# Side-chain replacements in a minibinder against Mini-ribonuclease 3

A histidine stands out in this site on Mini-ribonuclease 3 from Thermotogae: in the starting model, it meets a phenylalanine from one binder helix and a glutamate from another. Around it lies a mostly helical surface that mixes hydrophobic and charged side chains.

Target sequence: MSEFNNLGKLFESKIKDLREVPVDTFAYIGDAVINLYFINYIIDTGRKKAGKLHNESKNYVSAKAQAKIVDNILNSFNEEEKNIYKRGLNSKGAKKRGNDLEYRKATAFETVIGYLFLKKDYSRLNEILESSKNVLGERK

Starting binder, 78 residues: DPDIDFFIRFVKILIEEAKNSKSPKEALKYLYQALAIAAIAFNMVEKRGGPDAEEYLKEIKALEAEIDELIDKFEAMQ

Here is the predicted structure of the unmutated complex.
């Protein structure tokens, strides 16, 4: 069963029409989705106290990690996903730290993930997140 | 912040479910879920910042300490 269904229930009241959803809302939700995926992955590897869990999660969910993911998998995005990525890259949220390209790429990646989640395209979402895990060097 | 409040409330519910569980195995299931949700809330608050961030992080850390203690307790029972 998909972990995404539980997270979907938390955000369900925010979804009326995807065309009316602000880009920064996609990034916010994508941040939660990415965290859920990788934190559950880390927990599955063994007992971790909360402090160590936070530190280990940064290897997967930090802006640096997400920018590396994007650099490797952007070419596999379809036109729709690339358009959403561009909107995220140029958003107010992405530019919050000025012209920090790593932060902007990470925000844009989160925007694509949040879009796919709210669209309920869980098959594609899982495909991208699995590819992301492989890019970061975690094989098993 | 209604989104952060949802995560914190969810963590508290999961802790209570663990305390009311029939077995250590069932309790640990809820506690690991609580740990994951608390970590999400922590990371989101840390990223967004704002004048209330310190207060939120203090509350989340207190919940995480309780979760860690309960996990240690129930794992010792197995």
């Amino acid at each position: 069963m998909s972990e995404f269904n539980n997270l979907g229930k938390l955000f369900e009241s925010k979804i009326k029409d995807l065309r009316e959803v602000p880009v920064d809302t996609f990034a916010y939700i994508g941040d939660a989705v990415i965290n859920l995926y990788f934190i559950n992955y880390i927990i599955d590897t063994g007992r971790k106290k909360a402090g160590k869990l936070h530190n280990e999660s940064k290897n997967y969910v930090s802006a640096k990690a997400q920018a590396k993911i994007v650099d490797n998998i952007l070419n596999s995005f379809n036109e729709e996903e690339k358009n959403i990525y561009k909107r995220g890259l140029n958003s107010k949220g992405a530019k919050k730290r000025g012209n920090d390209l790593e932060y902007r790429k990470a925000t844009a990646f989160e925007t694509v993930i949040g879009y796919l989640f709210l669209k309920k395209d869980y098959s594609r979402l899982n495909e991208i997140l699995e590819s992301s895990k492989n890019v970061l060097g975690e094989r098993k | 912040d209604p989104d952060i409040d949802f995560f914190i409330r969810f963590v508290k519910i999961l802790i209570e479910e663990a305390k009311n569980s029939k077995s250590p195995k069932e309790a640990l299931k809820y506690l690991y879920q609580a740990l994951a949700i608390a970590a999400i809330a922590f990371n989101m608050v840390e990223k967004r910042g704002g004048p209330d961030a310190e207060e939120y992080l203090k509350e989340i850390k207190a919940l995480e300490a309780e979760i860690d203690e309960l996990i240690d307790k129930f794992e010792a029972m197995q």

The structures and binding outcomes here are all predictions, with no experimental measurements behind them.

That histidine is target H54. The binder's helix 2 runs past it and along target N35, L36 and I39. Helix 1 reaches target L7 and Y28, while helix 3 faces target R47, K49 and A50. Each mutant is made from and compared with the working design, meaning the best so far, which is initially the starting binder.

## A36R/F42M

For the A36R/F42M mutant, we'd expect binding to be weaker than the working design's. Both positions are on helix 2, where A36 brushes target I39, N40 and I43, and F42 rests against target H54.

The mutant cannot be placed reliably on the target, so its contacts are unknown. Arginine may crowd a tight space, or methionine may be a poor substitute for the ring, but the pair doesn't separate these effects. Neither is kept.

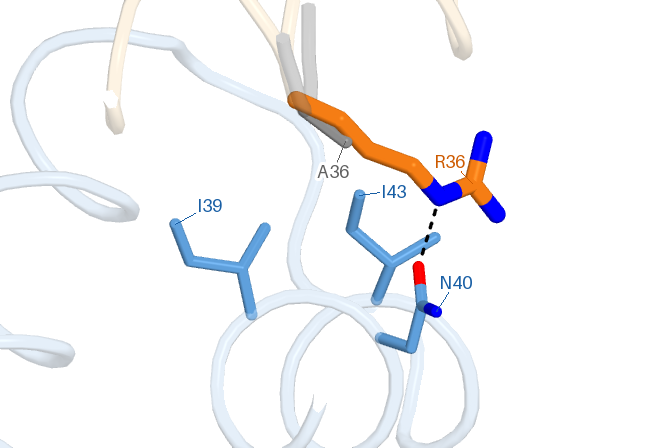
A36R beside target I39, N40 and I43, with the old side chain in gray, the new one in orange and target residues in blue. Dashes in these pictures mark polar contacts in a single prediction; the text counts only contacts that most of the models share.

## E64L

E64L makes predicted binding much weaker. On helix 3, E64 lies against target A50 and hydrogen-bonds to target H54. Leucine offers a nonpolar surface but cannot make that bond. The mutant's binding geometry is uncertain, though leaving the histidine without this polar partner is a plausible cause. E64 stays.

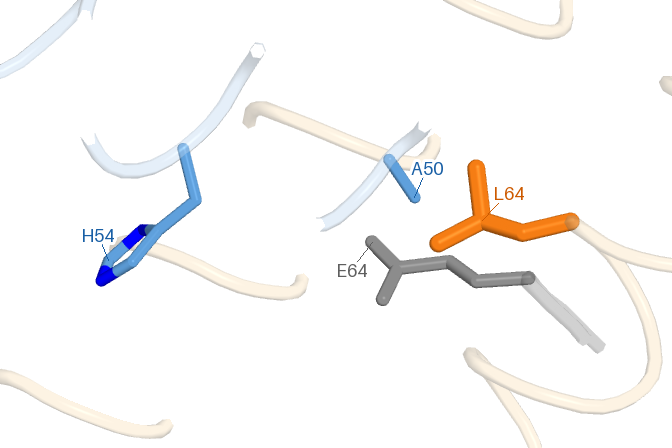
E64L with target A50 and H54.

## D68Q

The D68Q mutant shows far poorer binding in the prediction. D68, on helix 3, forms a salt bridge with target R47, leans on K49 and hydrogen-bonds to the backbone of A50.

No dependable complex emerges with glutamine. It can still form hydrogen bonds, but it is neutral and longer, so it probably matches this basic patch less well in both charge and reach. The replacement is dropped.

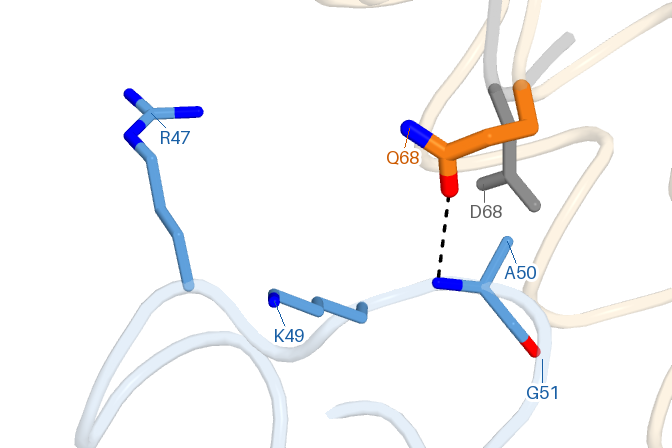
D68Q among target R47, K49, A50 and G51.

## R48A/E64L

Set against the working design, R48A/E64L is predicted to be a much weaker binder. Binder R48, on helix 2, only grazes target K96, whereas E64 supplies a hydrogen bond to target H54.

The new contacts are unresolved. Since E64L alone already carries a large penalty, it could account for this result, and we learn little about R48A. Both are discarded.

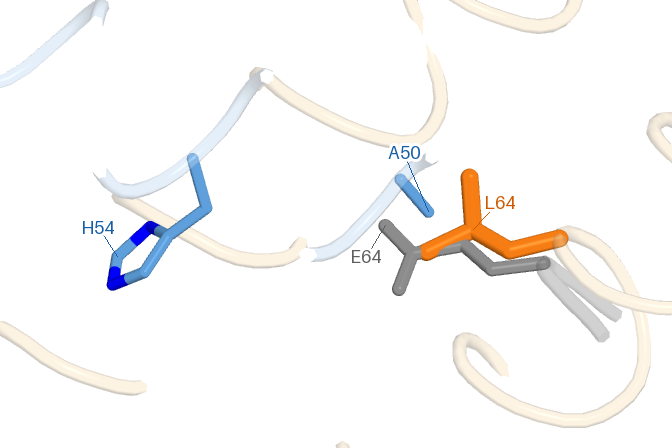
E64L from the R48A/E64L mutant, near target A50 and H54.

## F42R

The modeling suggests that F42R loosens binding relative to the working design. It exchanges the helix 2 ring that lies against target H54 for a flexible, positively charged side chain. Where the arginine would settle is unclear, but the histidine may prefer a broad, neutral aromatic neighbor. F42 is retained.

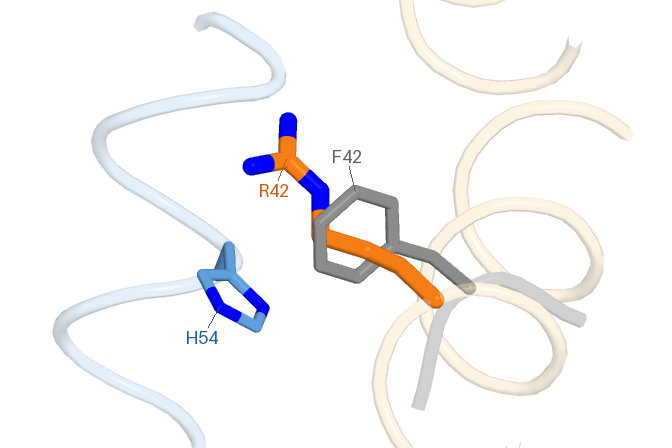
F42R next to target H54.

## D68I/E75D

If D68I/E75D is introduced, the predicted verdict is a severe impairment of binding. Both original helix 3 residues form salt bridges with target R47. Isoleucine lacks D68's charge and cannot hydrogen-bond to the target A50 backbone through its side chain, while aspartate keeps E75's charge with less reach.

There is no trustworthy arrangement to inspect. D68Q makes position 68 the natural suspect, although E75D may contribute. Neither carries forward.

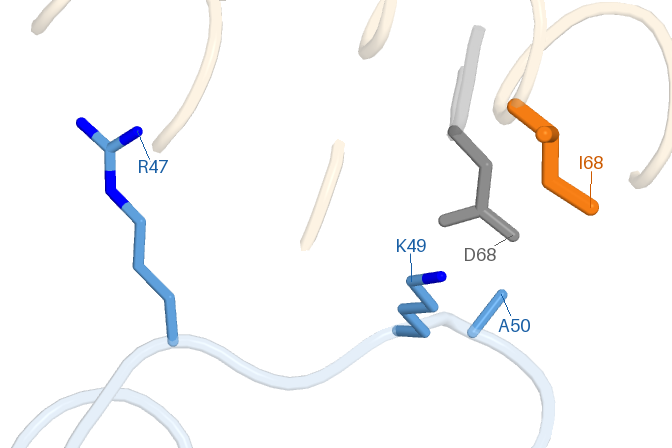
D68I with target R47, K49 and A50.

## F42I

For F42I, we'd expect much weaker binding than the working design's. Isoleucine keeps this helix 2 position hydrophobic, but it branches near the backbone and has no flat face to offer target H54.

Its contacts can't be assigned with confidence. Taken with the arginine and methionine mutants, the result suggests that phenylalanine's shape matters here, so it stays.

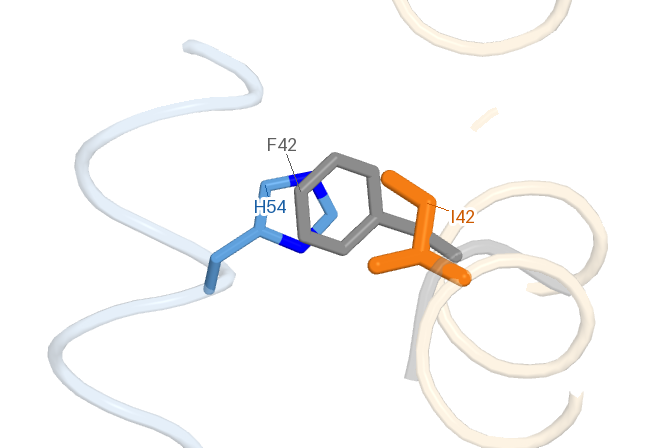
F42I near target H54, with the mutant superimposed on the earlier design's pose.

## F7Q

F7Q makes computed binding weaker. F7, on helix 1, sits against target L7, near target L10 and F11. The model doesn't settle on a convincing placement for the mutant, but a polar amide would presumably cover this oily patch less well than a phenyl ring. The starting binder remains the working design.

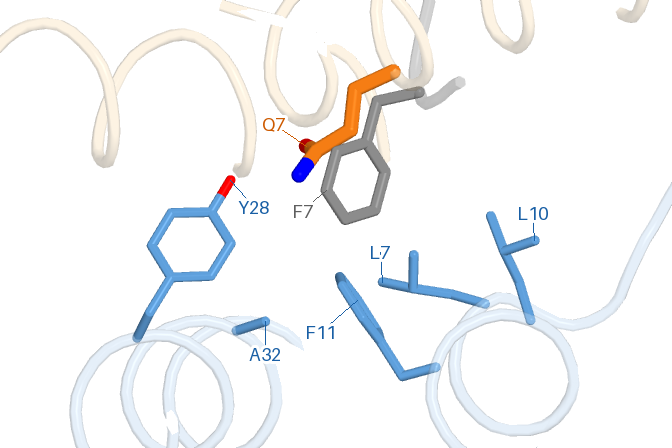
F7Q facing target L7, L10, F11, Y28 and A32.

## I40A

The I40A mutant shows far better predicted binding. On helix 2, I40 contacts target N35 and L36, and the much smaller alanine still reaches both. Farther along the helix, binder R48 now lies against target Y28 and forms a salt bridge with target D31.

The likely reading is that isoleucine is too bulky and holds the helices apart. Trimming it may let neighboring residues engage, and alanine also favors helical structure. I40A enters the working design.

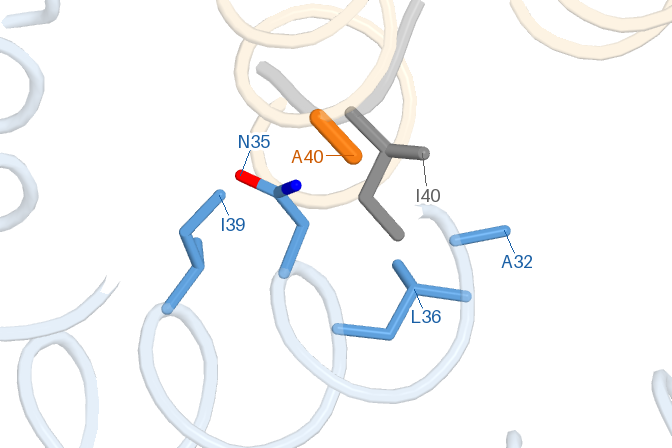
I40A opposite target A32, N35, L36 and I39.

## F7R/R48P

Compared with the working design, F7R/R48P is modeled as a far weaker binder. F7 now rests on target A32, which arginine hardly reaches. Binder R48 engages target Y28 and D31 and has a backbone hydrogen bond with target K96. Proline retains only a glancing contact with K96.

Proline may also distort helix 2, while arginine puts a charge in helix 1's hydrophobic contact area. Either could be costly, and both are rejected.

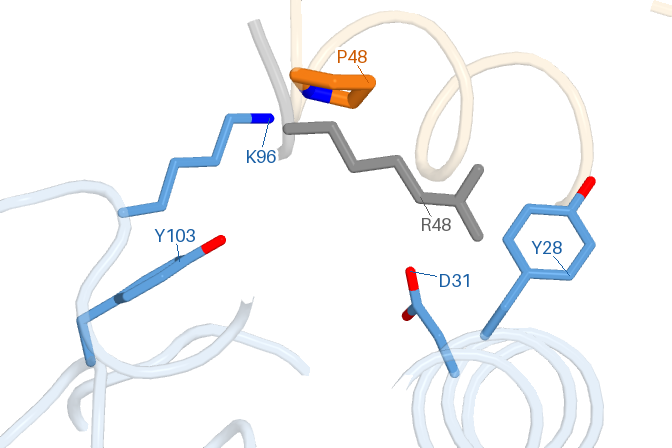
R48P with target Y28, D31, K96 and Y103.

## Q33N

The modeled complex suggests that Q33N leaves binding about the same. Neither amide makes a lasting target contact from this helix 2 position, which probably explains why shortening it is tolerated. Binder A40 loses its contact with target N35 at no evident cost. The working design keeps Q33.

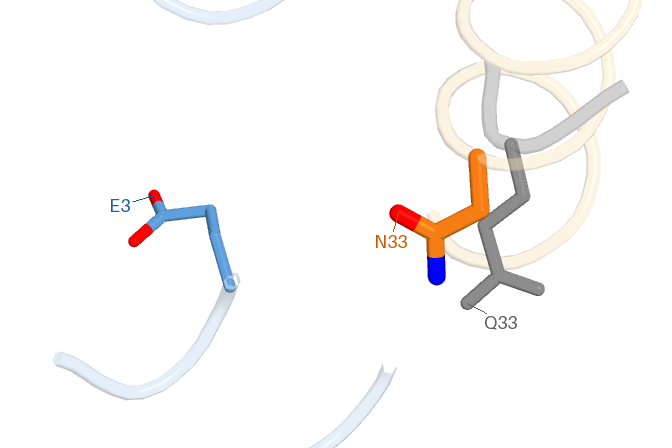
Q33N shown with target E3.

## M44R

With M44R, the computed verdict is a large loss of binding. M44, on helix 2, lies against target D31 and A32. Arginine instead forms a salt bridge with D31, touches target Y28 and hydrogen-bonds to its backbone.

Those contacts look attractive, but binder R48 loses its own hold on Y28 and D31, and binder K47 loses a backbone hydrogen bond with target R97. The new arginine seems to compete for partners that are already engaged. M44 stays.

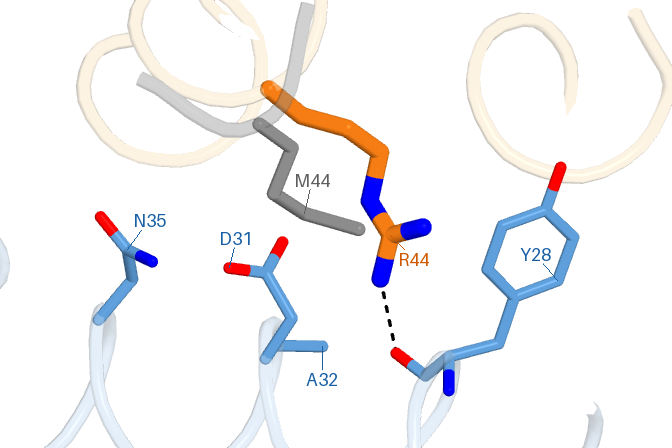
M44R beside target Y28, D31, A32 and N35.

## A39V

For A39V, we'd expect stronger binding than the working design's. On helix 2, A39 touches target I39 and L53. Valine keeps both and extends to H54, apparently filling a little spare room.

Elsewhere, binder I4 gains a backbone hydrogen bond with target Y28. Target R47 loses its salt bridges to binder D68 and D72 and its contact with I71, so those interactions appear dispensable in this setting. A39V joins I40A in the working design.

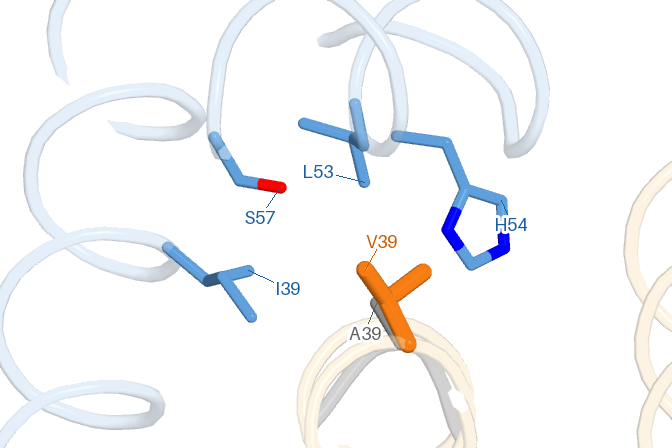
A39V among target I39, L53, H54 and S57.

## D3E/E46L

D3E/E46L makes predicted binding much weaker. On helix 1, D3 by now only skims target Y28, and glutamate makes fuller contact. On helix 2, E46 lightly touches target K58 and R97, whereas leucine finds no regular partner.

Binder D1 and R48 gain hydrogen bonds to Y28, while I4 and M44 lose their contacts with it. This reshuffling doesn't clearly explain so large a drop. Removing an acid near basic target residues could matter, but E46L isn't tested alone. Both replacements are dropped.

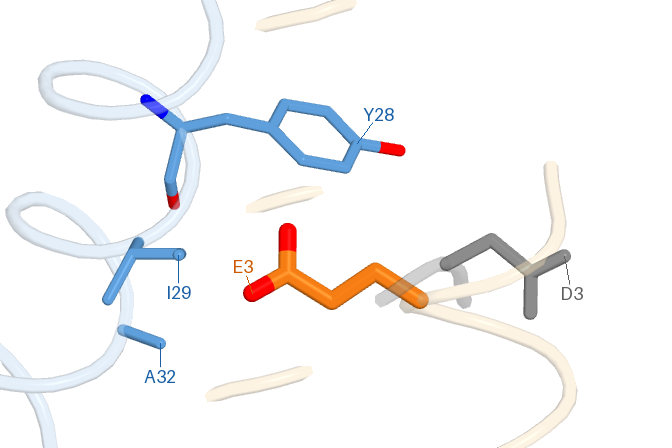
D3E near target Y28, I29 and A32.

## D3L/E17K

The D3L/E17K mutant shows better binding in the model. Both replacements are on helix 1. Where aspartate scarcely meets target Y28, leucine nestles against both Y28 and F11. Position 17 has no persistent target contact before or after. Binder D1 gains a hydrogen bond to Y28 as I4 loses its own, and binder M44 leaves target D31.

Covering the aromatic patch is the most direct explanation, though E17K could act through overall charge or helix stability. Both are carried forward.

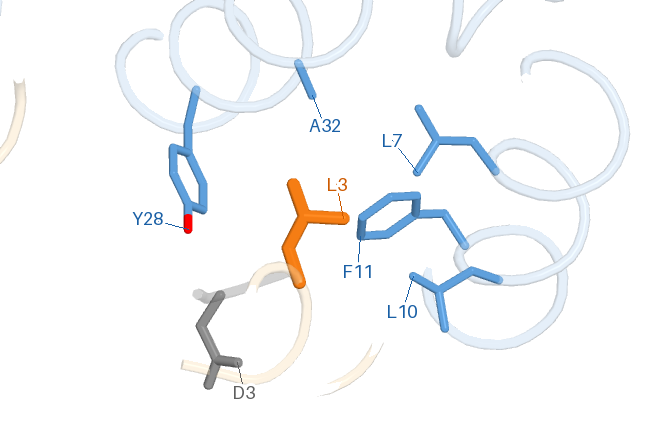
D3L facing target L7, L10, F11, Y28 and A32.

## A36F

Set against the working design, A36F is expected to be a much weaker binder. From helix 2, alanine makes only light contact with target L36, I39, N40 and I43. Phenylalanine presses on all of them and on target E3.

Binder V39 also reaches target A50, and binder D72 and E75 form salt bridges with target R47, while binder L35 loses target K49. The added contacts may reflect a ring forcing the interface to shift around it. A36 stays.

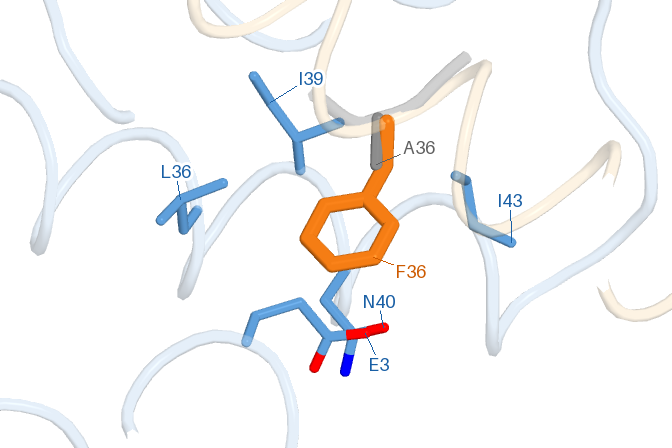
A36F against target E3, L36, I39, N40 and I43.

## L3M

The modeled complex suggests that L3M does not appreciably change binding. Methionine keeps leucine's contacts from helix 1 to target F11 and Y28, and adds L7, L10 and I29. Binder F6 also meets target N6. The wider coverage may be offset by the cost of ordering a more flexible side chain, and the working design keeps L3.

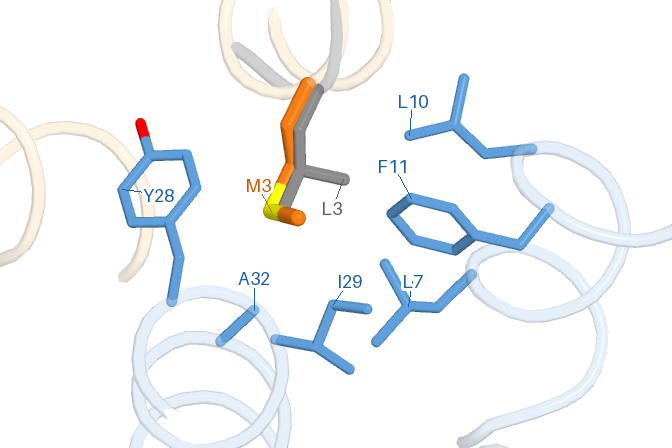
L3M with target L7, L10, F11, Y28, I29 and A32.

## A40W

If A40W is introduced, binding is predicted to suffer badly. Tryptophan retains alanine's contacts with target N35 and L36, and also lies on target A32 and hydrogen-bonds to its backbone. Binder F7 loses A32, while binder E75 gains a salt bridge with target R47.

As with isoleucine, bulk at this helix 2 position probably prevents a close fit. A40 is retained.

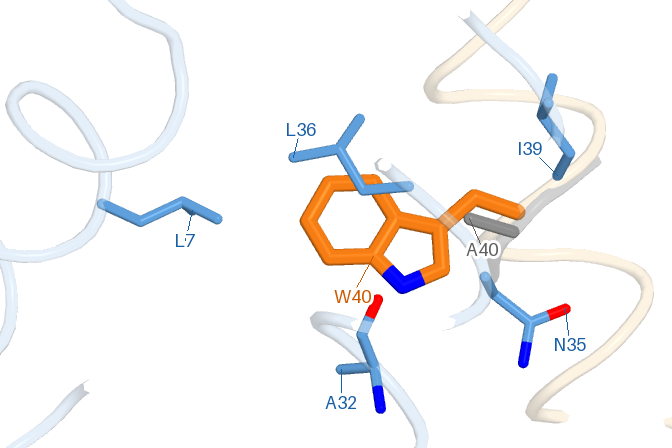
A40W beside target L7, A32, N35, L36 and I39.

## The resulting design: D3L/E17K/A39V/I40A

The best design of the series carries D3L/E17K/A39V/I40A. It is predicted to bind far better than the starting binder, and its interface is modeled with confidence.

Final sequence: DPLIDFFIRFVKILIEKAKNSKSPKEALKYLYQALAIAVAAFNMVEKRGGPDAEEYLKEIKALEAEIDELIDKFEAMQ

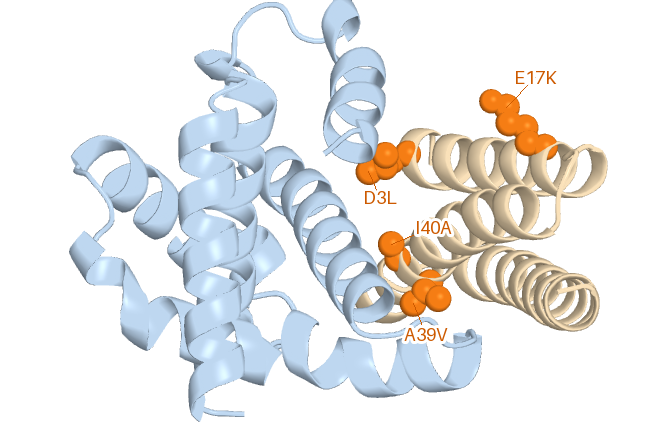
The whole final complex, with the target in pale blue, the binder in pale orange and the side chains of D3L/E17K/A39V/I40A as orange spheres.

## What this target wants from a binder

The predictions favor a closely fitting helix 2, with alanine at binder positions 36 and 40 and valine at 39, facing target I39, L53 and H54. They prefer phenylalanine at 42 beside that histidine, and methionine over arginine at 44. In the final model, binder N43 also hydrogen-bonds to target N35, H54 and S57, and binder K47 pairs with target D31 and E110, though neither position is varied here.

On helix 3, the favored side chains are acidic: E64 for target H54, and D68 for the target A50 backbone. On helix 1 they are hydrophobic, with phenylalanine at 7 and leucine or methionine at 3, both assessed alongside K17.

The models argue against bulk at binder positions 36 and 40, polar residues at 7, and removing the ring at 42 or the acids at 64 and 68. Leucine at 46 and proline at 48 are suspect, although each appears only in a double mutant. Overall, the predictions reward side chains sized to the available space over those that simply touch more of the target.